# Side-chain swaps in a minibinder against MraZ

Target, the transcriptional regulator MraZ from Gammaproteobacteria: MFRGITSTTIDAKGRISIPTKHRDEINAACGGHLVITVDIDRCLLIYPFPEWERVESELLSLPNARKQVRRWHRLYLGYAKPCEIDAQSRLLLPNELREFAALKKNVFLLGQGNKFELWDEDRWNNNTQEWLQDEADSDDGESVLDRIIL

Starting design, a 92-residue minibinder: MSLIERLARAESFEELREAYRELLKNRELMDRFLRFLEENGYSVGGEDEDNPRYLMFYIDDDDDVEKARASYERLKGGKLEKVLKKFLKELQ

Predicted structure:
Amino acid sequence: MFRGITSTTIDAKGRISIPTKHRDEINAACGGHLVITVDIDRCLLIYPFPEWERVESELLSLPNARKQVRRWHRLYLGYAKPCEIDAQSRLLLPNELREFAALKKNVFLLGQGNKFELWDEDRWNNNTQEWLQDEADSDDGESVLDRIIL
Amino acid sequence: MSLIERLARAESFEELREAYRELLKNRELMDRFLRFLEENGYSVGGEDEDNPRYLMFYIDDDDDVEKARASYERLKGGKLEKVLKKFLKELQ
Repeated sequence: MFRGITSTTIDAKGRISIPTKHRDEINAACGGHLVITVDIDRCLLIYPFPEWERVESELLSLPNARKQVRRWHRLYLGYAKPCEIDAQSRLLLPNELREFAALKKNVFLLGQGNKFELWDEDRWNNNTQEWLQDEADSDDGESVLDRIIL
Repeated sequence: MSLIERLARAESFEELREAYRELLKNRELMDRFLRFLEENGYSVGGEDEDNPRYLMFYIDDDDDVEKARASYERLKGGKLEKVLKKFLKELQ
């Protein structure tokens, strides 16, 4: 559904522009209604509202007695905020979310199938280099990717 | 005079802003305008001073109207005029 990487900037008021291709996809999926939250990898997650409802239901189905589940609830549910794309195809990023993800001016908007991820450009570039080094050094016996023809 | 002609032929920031505010009320035409800008290389990243979309970030924003005015003065008679006249031509 959502694919590709878009380079954009955050303005002085905390807004980013969304390409019209993605706006069309979002409007078709959910009428422009989104939920934005954070991820443990310190990026932002942006879901169409119906997809968020599914994710929220799954998170809430986990046994709350487990400490890690409570931490996920505090993170993913606690930061979640509804948002909408405006008539000029812009999305306002709440200040506390921008601070969590350490977003500076330059950001990448990543289509990730059912959602978007929003990353600080510098952090994305650094993480990508680390991921590629980890893969080059990795010696795992089996992976789901081994079953996919690339 | 049509809305897009008013936008393309505006001779002051105030005329441009008034026409743009009316454009915002016309969803279909606004969508076509945004697609047109993207097709001509003015996509996202509206902090580039040479990008007409930079102007759009501030033109309907009372708190930053002076940024929009400065952008208009920098772009008028050049890139902004060319883009808007091209858009008008494609609608005809």

The site on MraZ spans strand and loop residues from Asp11 to Pro19, helical Thr20, Arg23 and Asp24, and a segment bearing Gln88 and Arg90. All structures here are computed, and every statement about binding rests on a prediction for the interface, not a measurement. Swaps are always in the binder, and each mutant is compared with the working design, the best so far.

## Phenylalanine 57 to tyrosine

Q: What does an added hydroxyl do in helix 4?

A: It is predicted to strengthen binding. Phe57 lies against the target's Asp11 and Arg90 and forms a backbone hydrogen bond with the latter. Tyrosine keeps these contacts and also hydrogen-bonds to Asp11, which may explain the gain. The binder's Asp61 meanwhile trades a salt bridge with the target's Lys13 for one with Arg90. This mutant becomes the working design.

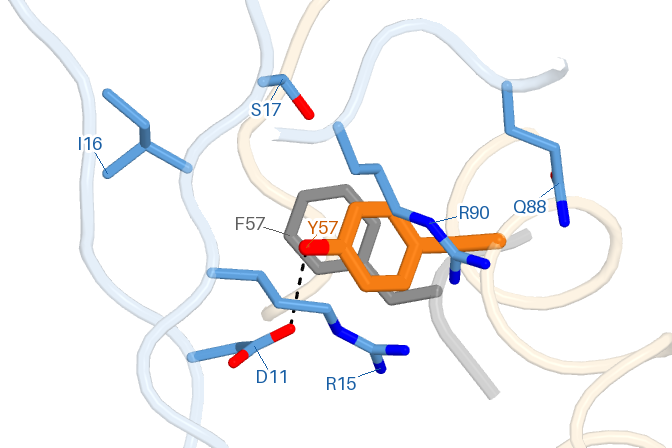
Phenylalanine 57 to tyrosine near the target's Asp11 and Arg90, with the old side chain gray, the new one orange and target residues blue. Each close-up shows one of several predicted models, with close polar atoms joined by dashes; the description keeps to bonds found in a majority of the models.

## Aspartate 64 to glutamate

Q: What comes of a longer acid in this loop?

A: Predicted binding is about the same, so Asp64 stays. Its salt bridge with the target's Lys13 gives way to a faint touch on Ala12, suggesting that the bridge is dispensable.

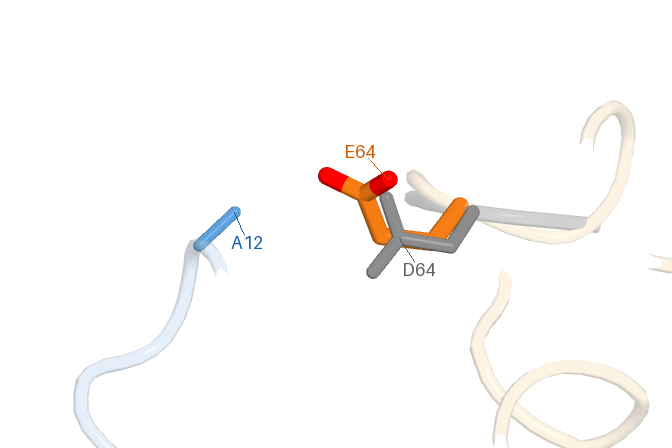
Aspartate 64 to glutamate by the target's Ala12, with the old binder laid onto the new pose.

## Asparagine 26 to aspartate

Q: How does a negative charge fare between helices 2 and 3?

A: It makes no real difference to predicted binding and is not kept. Neither the amide nor the acid contacts MraZ consistently.

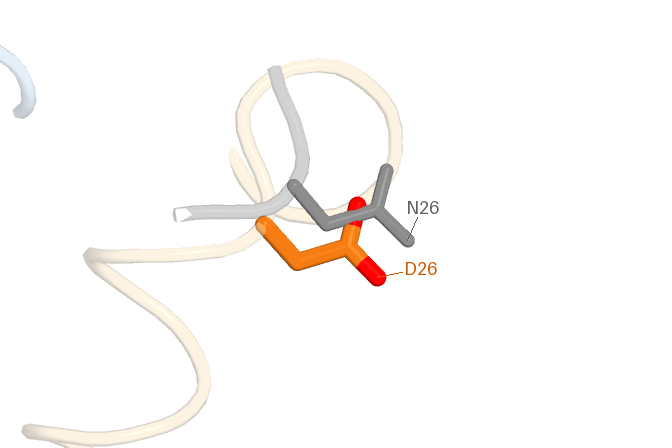
Asparagine 26 to aspartate, with no target residue close enough to draw.

## Valine 65 to glutamate

Q: What if an acid replaces this hydrophobic residue in helix 5?

A: Binding is expected to hold level, and the working design stands. Neither side chain has a lasting partner on the target, and small contact shifts elsewhere have no net effect.

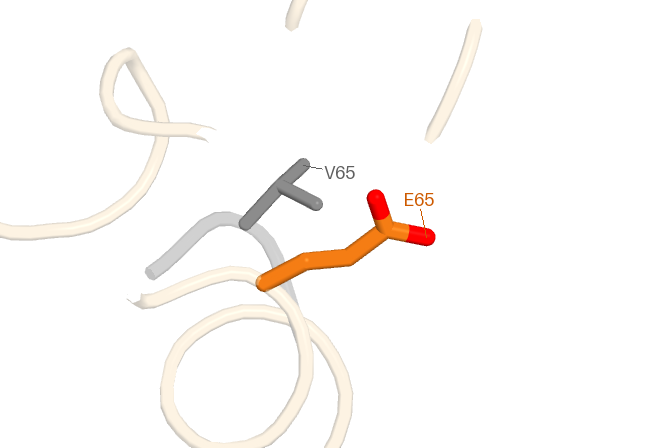
Valine 65 to glutamate, with no target residue in range.

## Tyrosine 20 to glutamate, glutamate 38 to threonine, valine 44 to tyrosine, glutamate 47 to glutamine

Q: How do these swaps in helix 2, helix 3 and the following loop work together?

A: They are predicted to weaken binding greatly and are dropped. In the working design, the binder's Tyr20 hydrogen-bonds to the target's Gln88, Glu38 hydrogen-bonds to Thr20, Val44 grazes Ser17 and Glu47 rests against Lys105. The mutant cannot be placed reliably on MraZ. Disrupted hydrogen bonding is a plausible cause, but no single swap can be blamed.

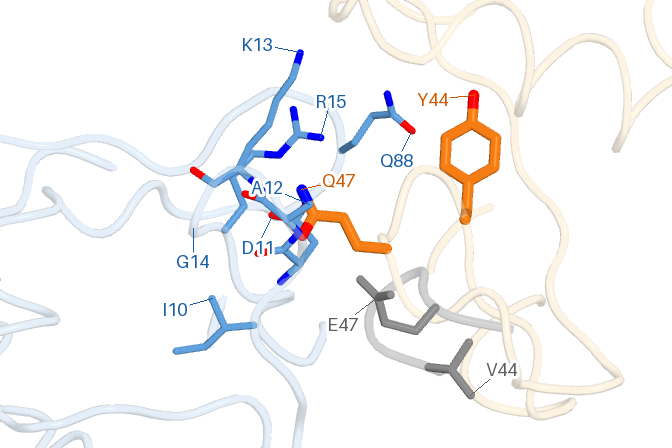
Glutamate 47 to glutamine and valine 44 to tyrosine near target residues Ile10 to Arg15 and Gln88, with the mutant laid onto the earlier pose.

## Glycine 46 to isoleucine

Q: What happens when this loop position gains a branched side chain?

A: Predicted binding strengthens, and Ile46 joins the working design. Glycine has no regular target contact, while isoleucine brushes the target's Thr9. Elsewhere, the binder's Arg53 gains a hydrogen bond to the target's Gln88, and Asp61 regains Lys13. With so light a direct contact, the benefit may come from stiffening the loop.

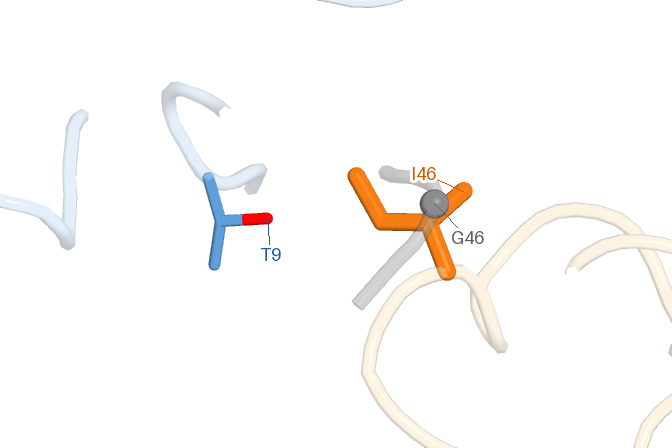
Glycine 46 to isoleucine beside the target's Thr9.

## Tyrosine 57 to serine

Q: What follows when the ring gives way to a small polar side chain?

A: The prediction for binding hardly moves, and Tyr57 stays. Serine gives up the packing against the target's Asp11 and Arg90 and the hydrogen bond to Asp11, but makes backbone hydrogen bonds with Arg15 and Arg90. The binder's Glu47 now lies against Asp11, and its Tyr58 bonds to the backbone of the target's Ala12. These rearrangements may offset the missing ring.

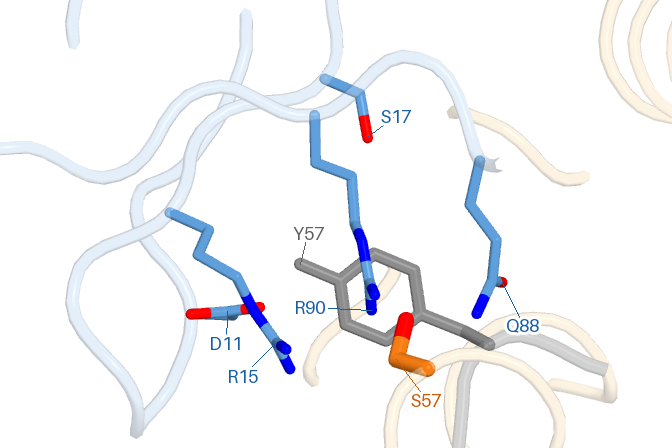
Tyrosine 57 to serine near the target's Asp11, Arg15 and Arg90.

## Arginine 21 to lysine, leucine 34 to phenylalanine, isoleucine 46 to proline, isoleucine 59 to valine

Q: What is the joint effect of these swaps in helices 2 to 4 and a loop?

A: Modelled binding weakens sharply, so none is kept. Binder positions 21 and 59 stay out of steady contact, Phe34 meets the target's Gln88 as leucine does, and Pro46 skims Thr9 and Asp11. The binder's Asp31 also ends up near the target's Asp24, a like charge. Repulsion, the bulkier ring or an altered loop could each contribute.

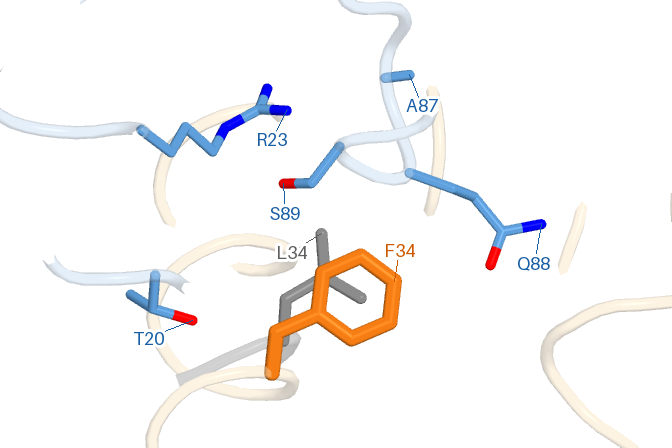
Leucine 34 to phenylalanine near the target's Thr20, Arg23 and Gln88.

## Leucine 34 to isoleucine

Q: How does an isomer of leucine do in helix 3?

A: The swap is predicted to weaken binding, and Leu34 remains. Both side chains sit against the target's Gln88, so the contacts do not explain the loss. Isoleucine branches closer to the backbone and may suit the helix or the available space less well.

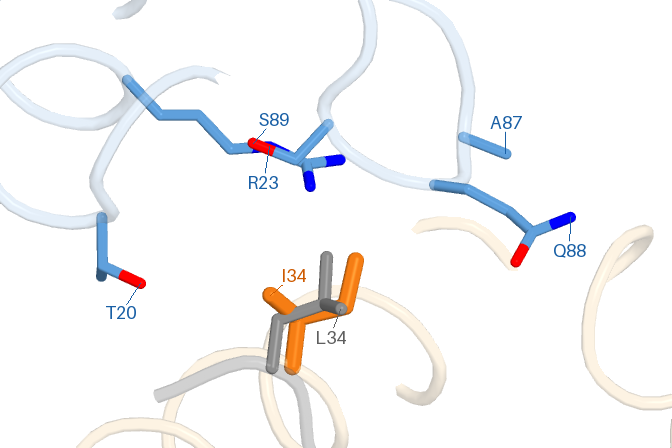
Leucine 34 to isoleucine near the target's Ala87, Gln88 and Ser89.

## Leucine 34 to tryptophan

Q: And a large aromatic at the same position?

A: Far weaker binding is predicted, and the swap is discarded. Leucine nestles against the target's Gln88, whereas the tryptophan mutant finds no dependable binding arrangement. Together with the isoleucine result, this suggests a space sensitive to both size and shape.

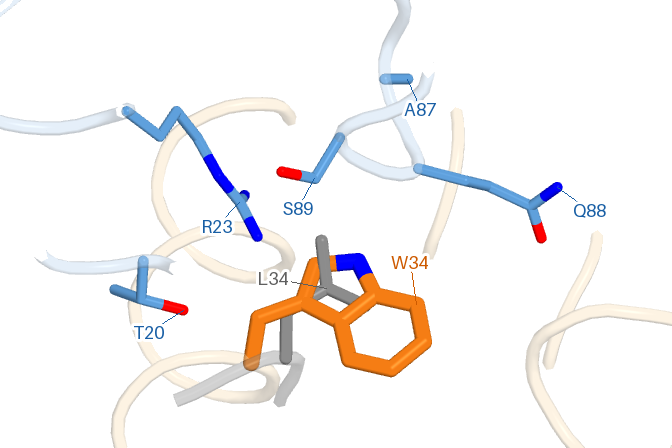
Leucine 34 to tryptophan near the target's Thr20, Arg23 and Gln88.

## Aspartate 31 to proline

Q: What does proline do in place of this helix 3 acid?

A: It leaves predicted binding essentially unchanged and is not carried forward. A salt bridge with the target's Arg23 becomes a glancing contact, while the binder's Ile46 settles against the target's Asp11. The bridge seems to be optional.

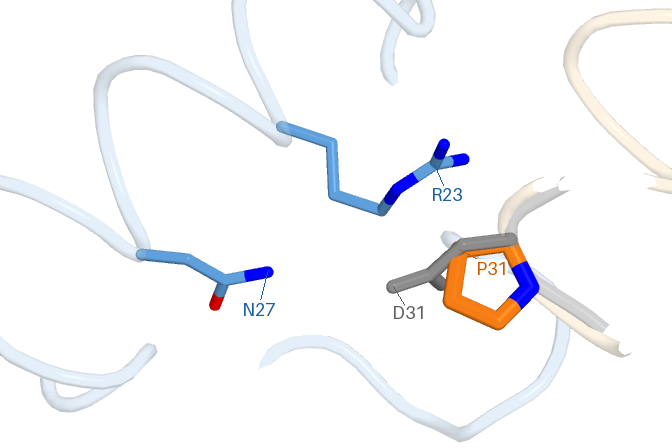
Aspartate 31 to proline near the target's Arg23 and Asn27.

## Aspartate 63 to glutamate

Q: Does the length of this loop acid matter?

A: Computed binding is much the same, so Asp63 stays. Both acids form a salt bridge with the target's Lys13. Glutamate also packs against that lysine, to no evident benefit.

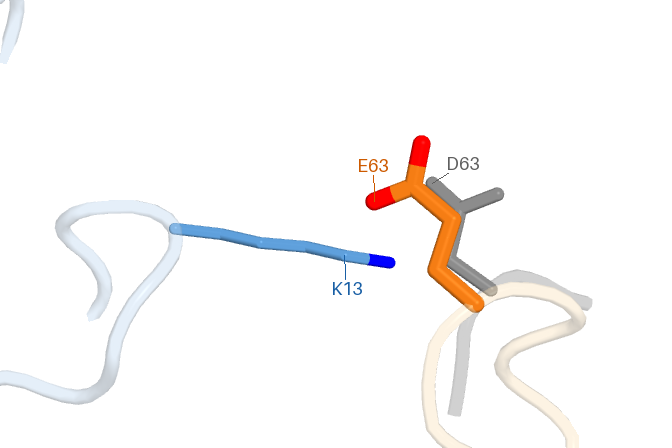
Aspartate 63 to glutamate beside the target's Lys13.

## Methionine 56 to phenylalanine

Q: What happens when a ring replaces a flexible chain in helix 4?

A: Binding is predicted to strengthen, and this mutant takes over as the working design. Both residues only graze the target's Gln88, so the contacts offer no explanation. The ring might steady the binder's own packing next to Tyr57.

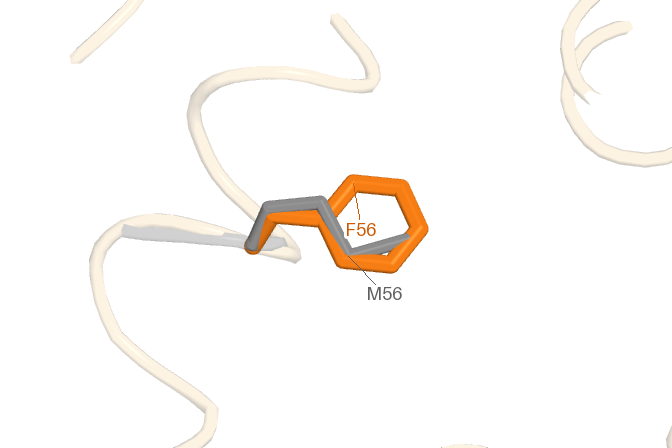
Methionine 56 to phenylalanine, with no target residue near enough to show.

## Alanine 8 to leucine, arginine 9 to tyrosine, glutamate 47 to aspartate, aspartate 64 to glutamate

Q: How do two helix 1 swaps combine with two exchanges of loop acids?

A: Together they strengthen predicted binding, and all four enter the working design. Binder positions 8 and 9 have no stable target contact before or after. Asp47 keeps the salt bridge with the target's Lys105 but loses glutamate's packing there. Glu64 lightly touches the target's Ala12 as well as Lys13, which Asp64 already grazes. These contacts do not account for the gain, and no one swap can take the credit, though the swap at 64 was neutral alone in an earlier design.

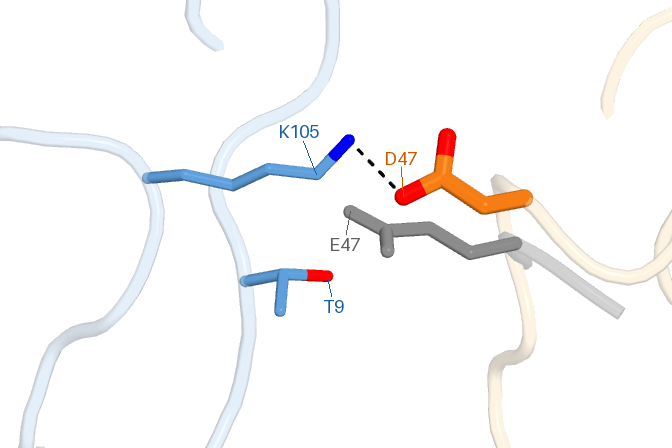
Glutamate 47 to aspartate near the target's Thr9 and Lys105.

## Tyrosine 57 to glutamate

Q: How does an acid fare at this helix 4 position?

A: It is predicted to weaken binding severely, so Tyr57 is retained. Tyrosine hydrogen-bonds to the target's Asp11 and lies against Arg90, but the mutant yields no trustworthy complex. Since serine is tolerated in an earlier design, repulsion from Asp11 is a likelier cause than loss of the ring.

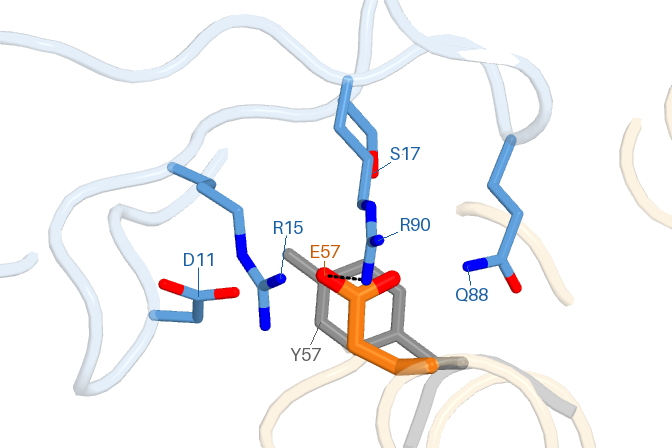
Tyrosine 57 to glutamate near the target's Asp11, Arg15 and Arg90.

## Glutamate 38 to lysine

Q: What does reversing this charge in helix 3 do?

A: Predicted binding becomes much weaker, and the swap is set aside. Glu38 packs against the target's Thr20 and hydrogen-bonds to its side chain and backbone. With lysine, which cannot accept such bonds, the binder's placement is uncertain.

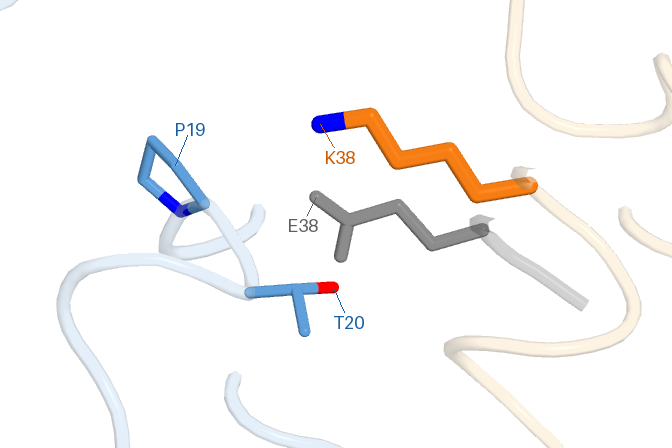
Glutamate 38 to lysine by the target's Pro19 and Thr20.

## Glutamate 38 to glutamine

Q: What about a neutral amide of similar shape?

A: This too is predicted to weaken binding greatly, and Glu38 stays. Glutamine preserves the hydrogen bonds to the target's Thr20 but loses the packing, and the binder's Asp61 loses its bridge to the target's Arg90. The negative charge itself probably matters, perhaps because a carboxylate is the stronger acceptor.

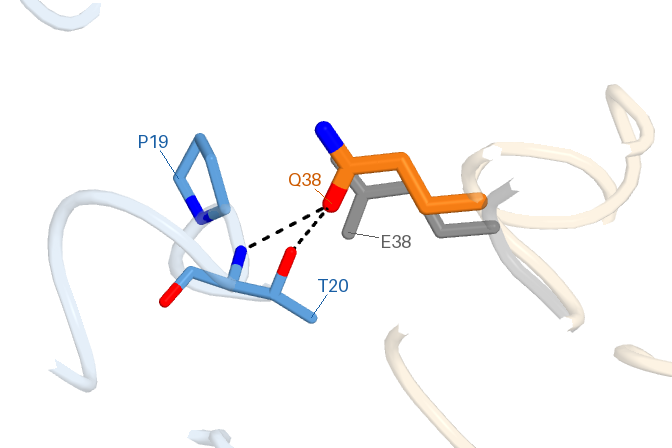
Glutamate 38 to glutamine by the target's Pro19 and Thr20.

## The final design

The best design overall carries Leu8, Tyr9, Ile46, Asp47, Phe56, Tyr57 and Glu64. Its interface is modelled with confidence, and it is predicted to bind far more strongly than the starting design.

Final sequence: MSLIERLLYAESFEELREAYRELLKNRELMDRFLRFLEENGYSVGIDDEDNPRYLFYYIDDDDEVEKARASYERLKGGKLEKVLKKFLKELQ

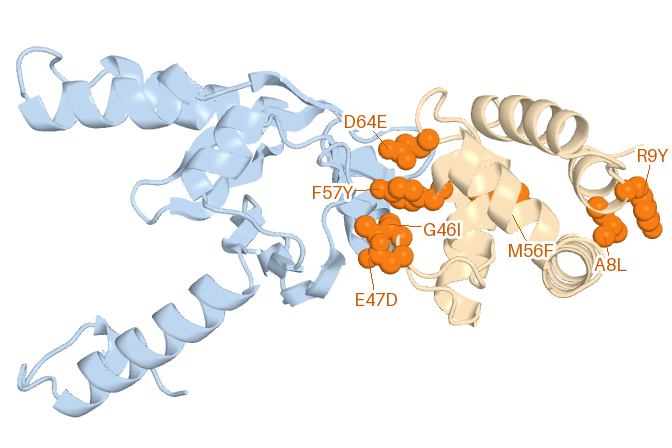
The whole final complex, with the target pale blue, the binder pale orange and side chains that differ from the start as orange spheres.

## What MraZ wants from a binder

The predictions favor a binder with glutamate at 38 to hydrogen-bond with the target's Thr20, leucine at 34 against Gln88, and an uncharged residue at 57 facing Asp11 and Arg90. There, tyrosine outperforms phenylalanine and serine roughly matches tyrosine. Isoleucine at 46 and phenylalanine at 56 also help, possibly by steadying the binder.

In the final model, the binder's Tyr20 and Arg53 hydrogen-bond to the target's Gln88, and its Arg35 pairs with Asp24. Binder acids at 47, 61 and 63 meet the target's Lys105, Lys13, Arg15 and Arg90. Most of these contacts are untested individually, while the salt bridges from binder positions 31 and 64 appear dispensable.

The predictions argue against removing or reversing the charge at 38, placing an acid at 57, and putting isoleucine or a bulky ring at 34.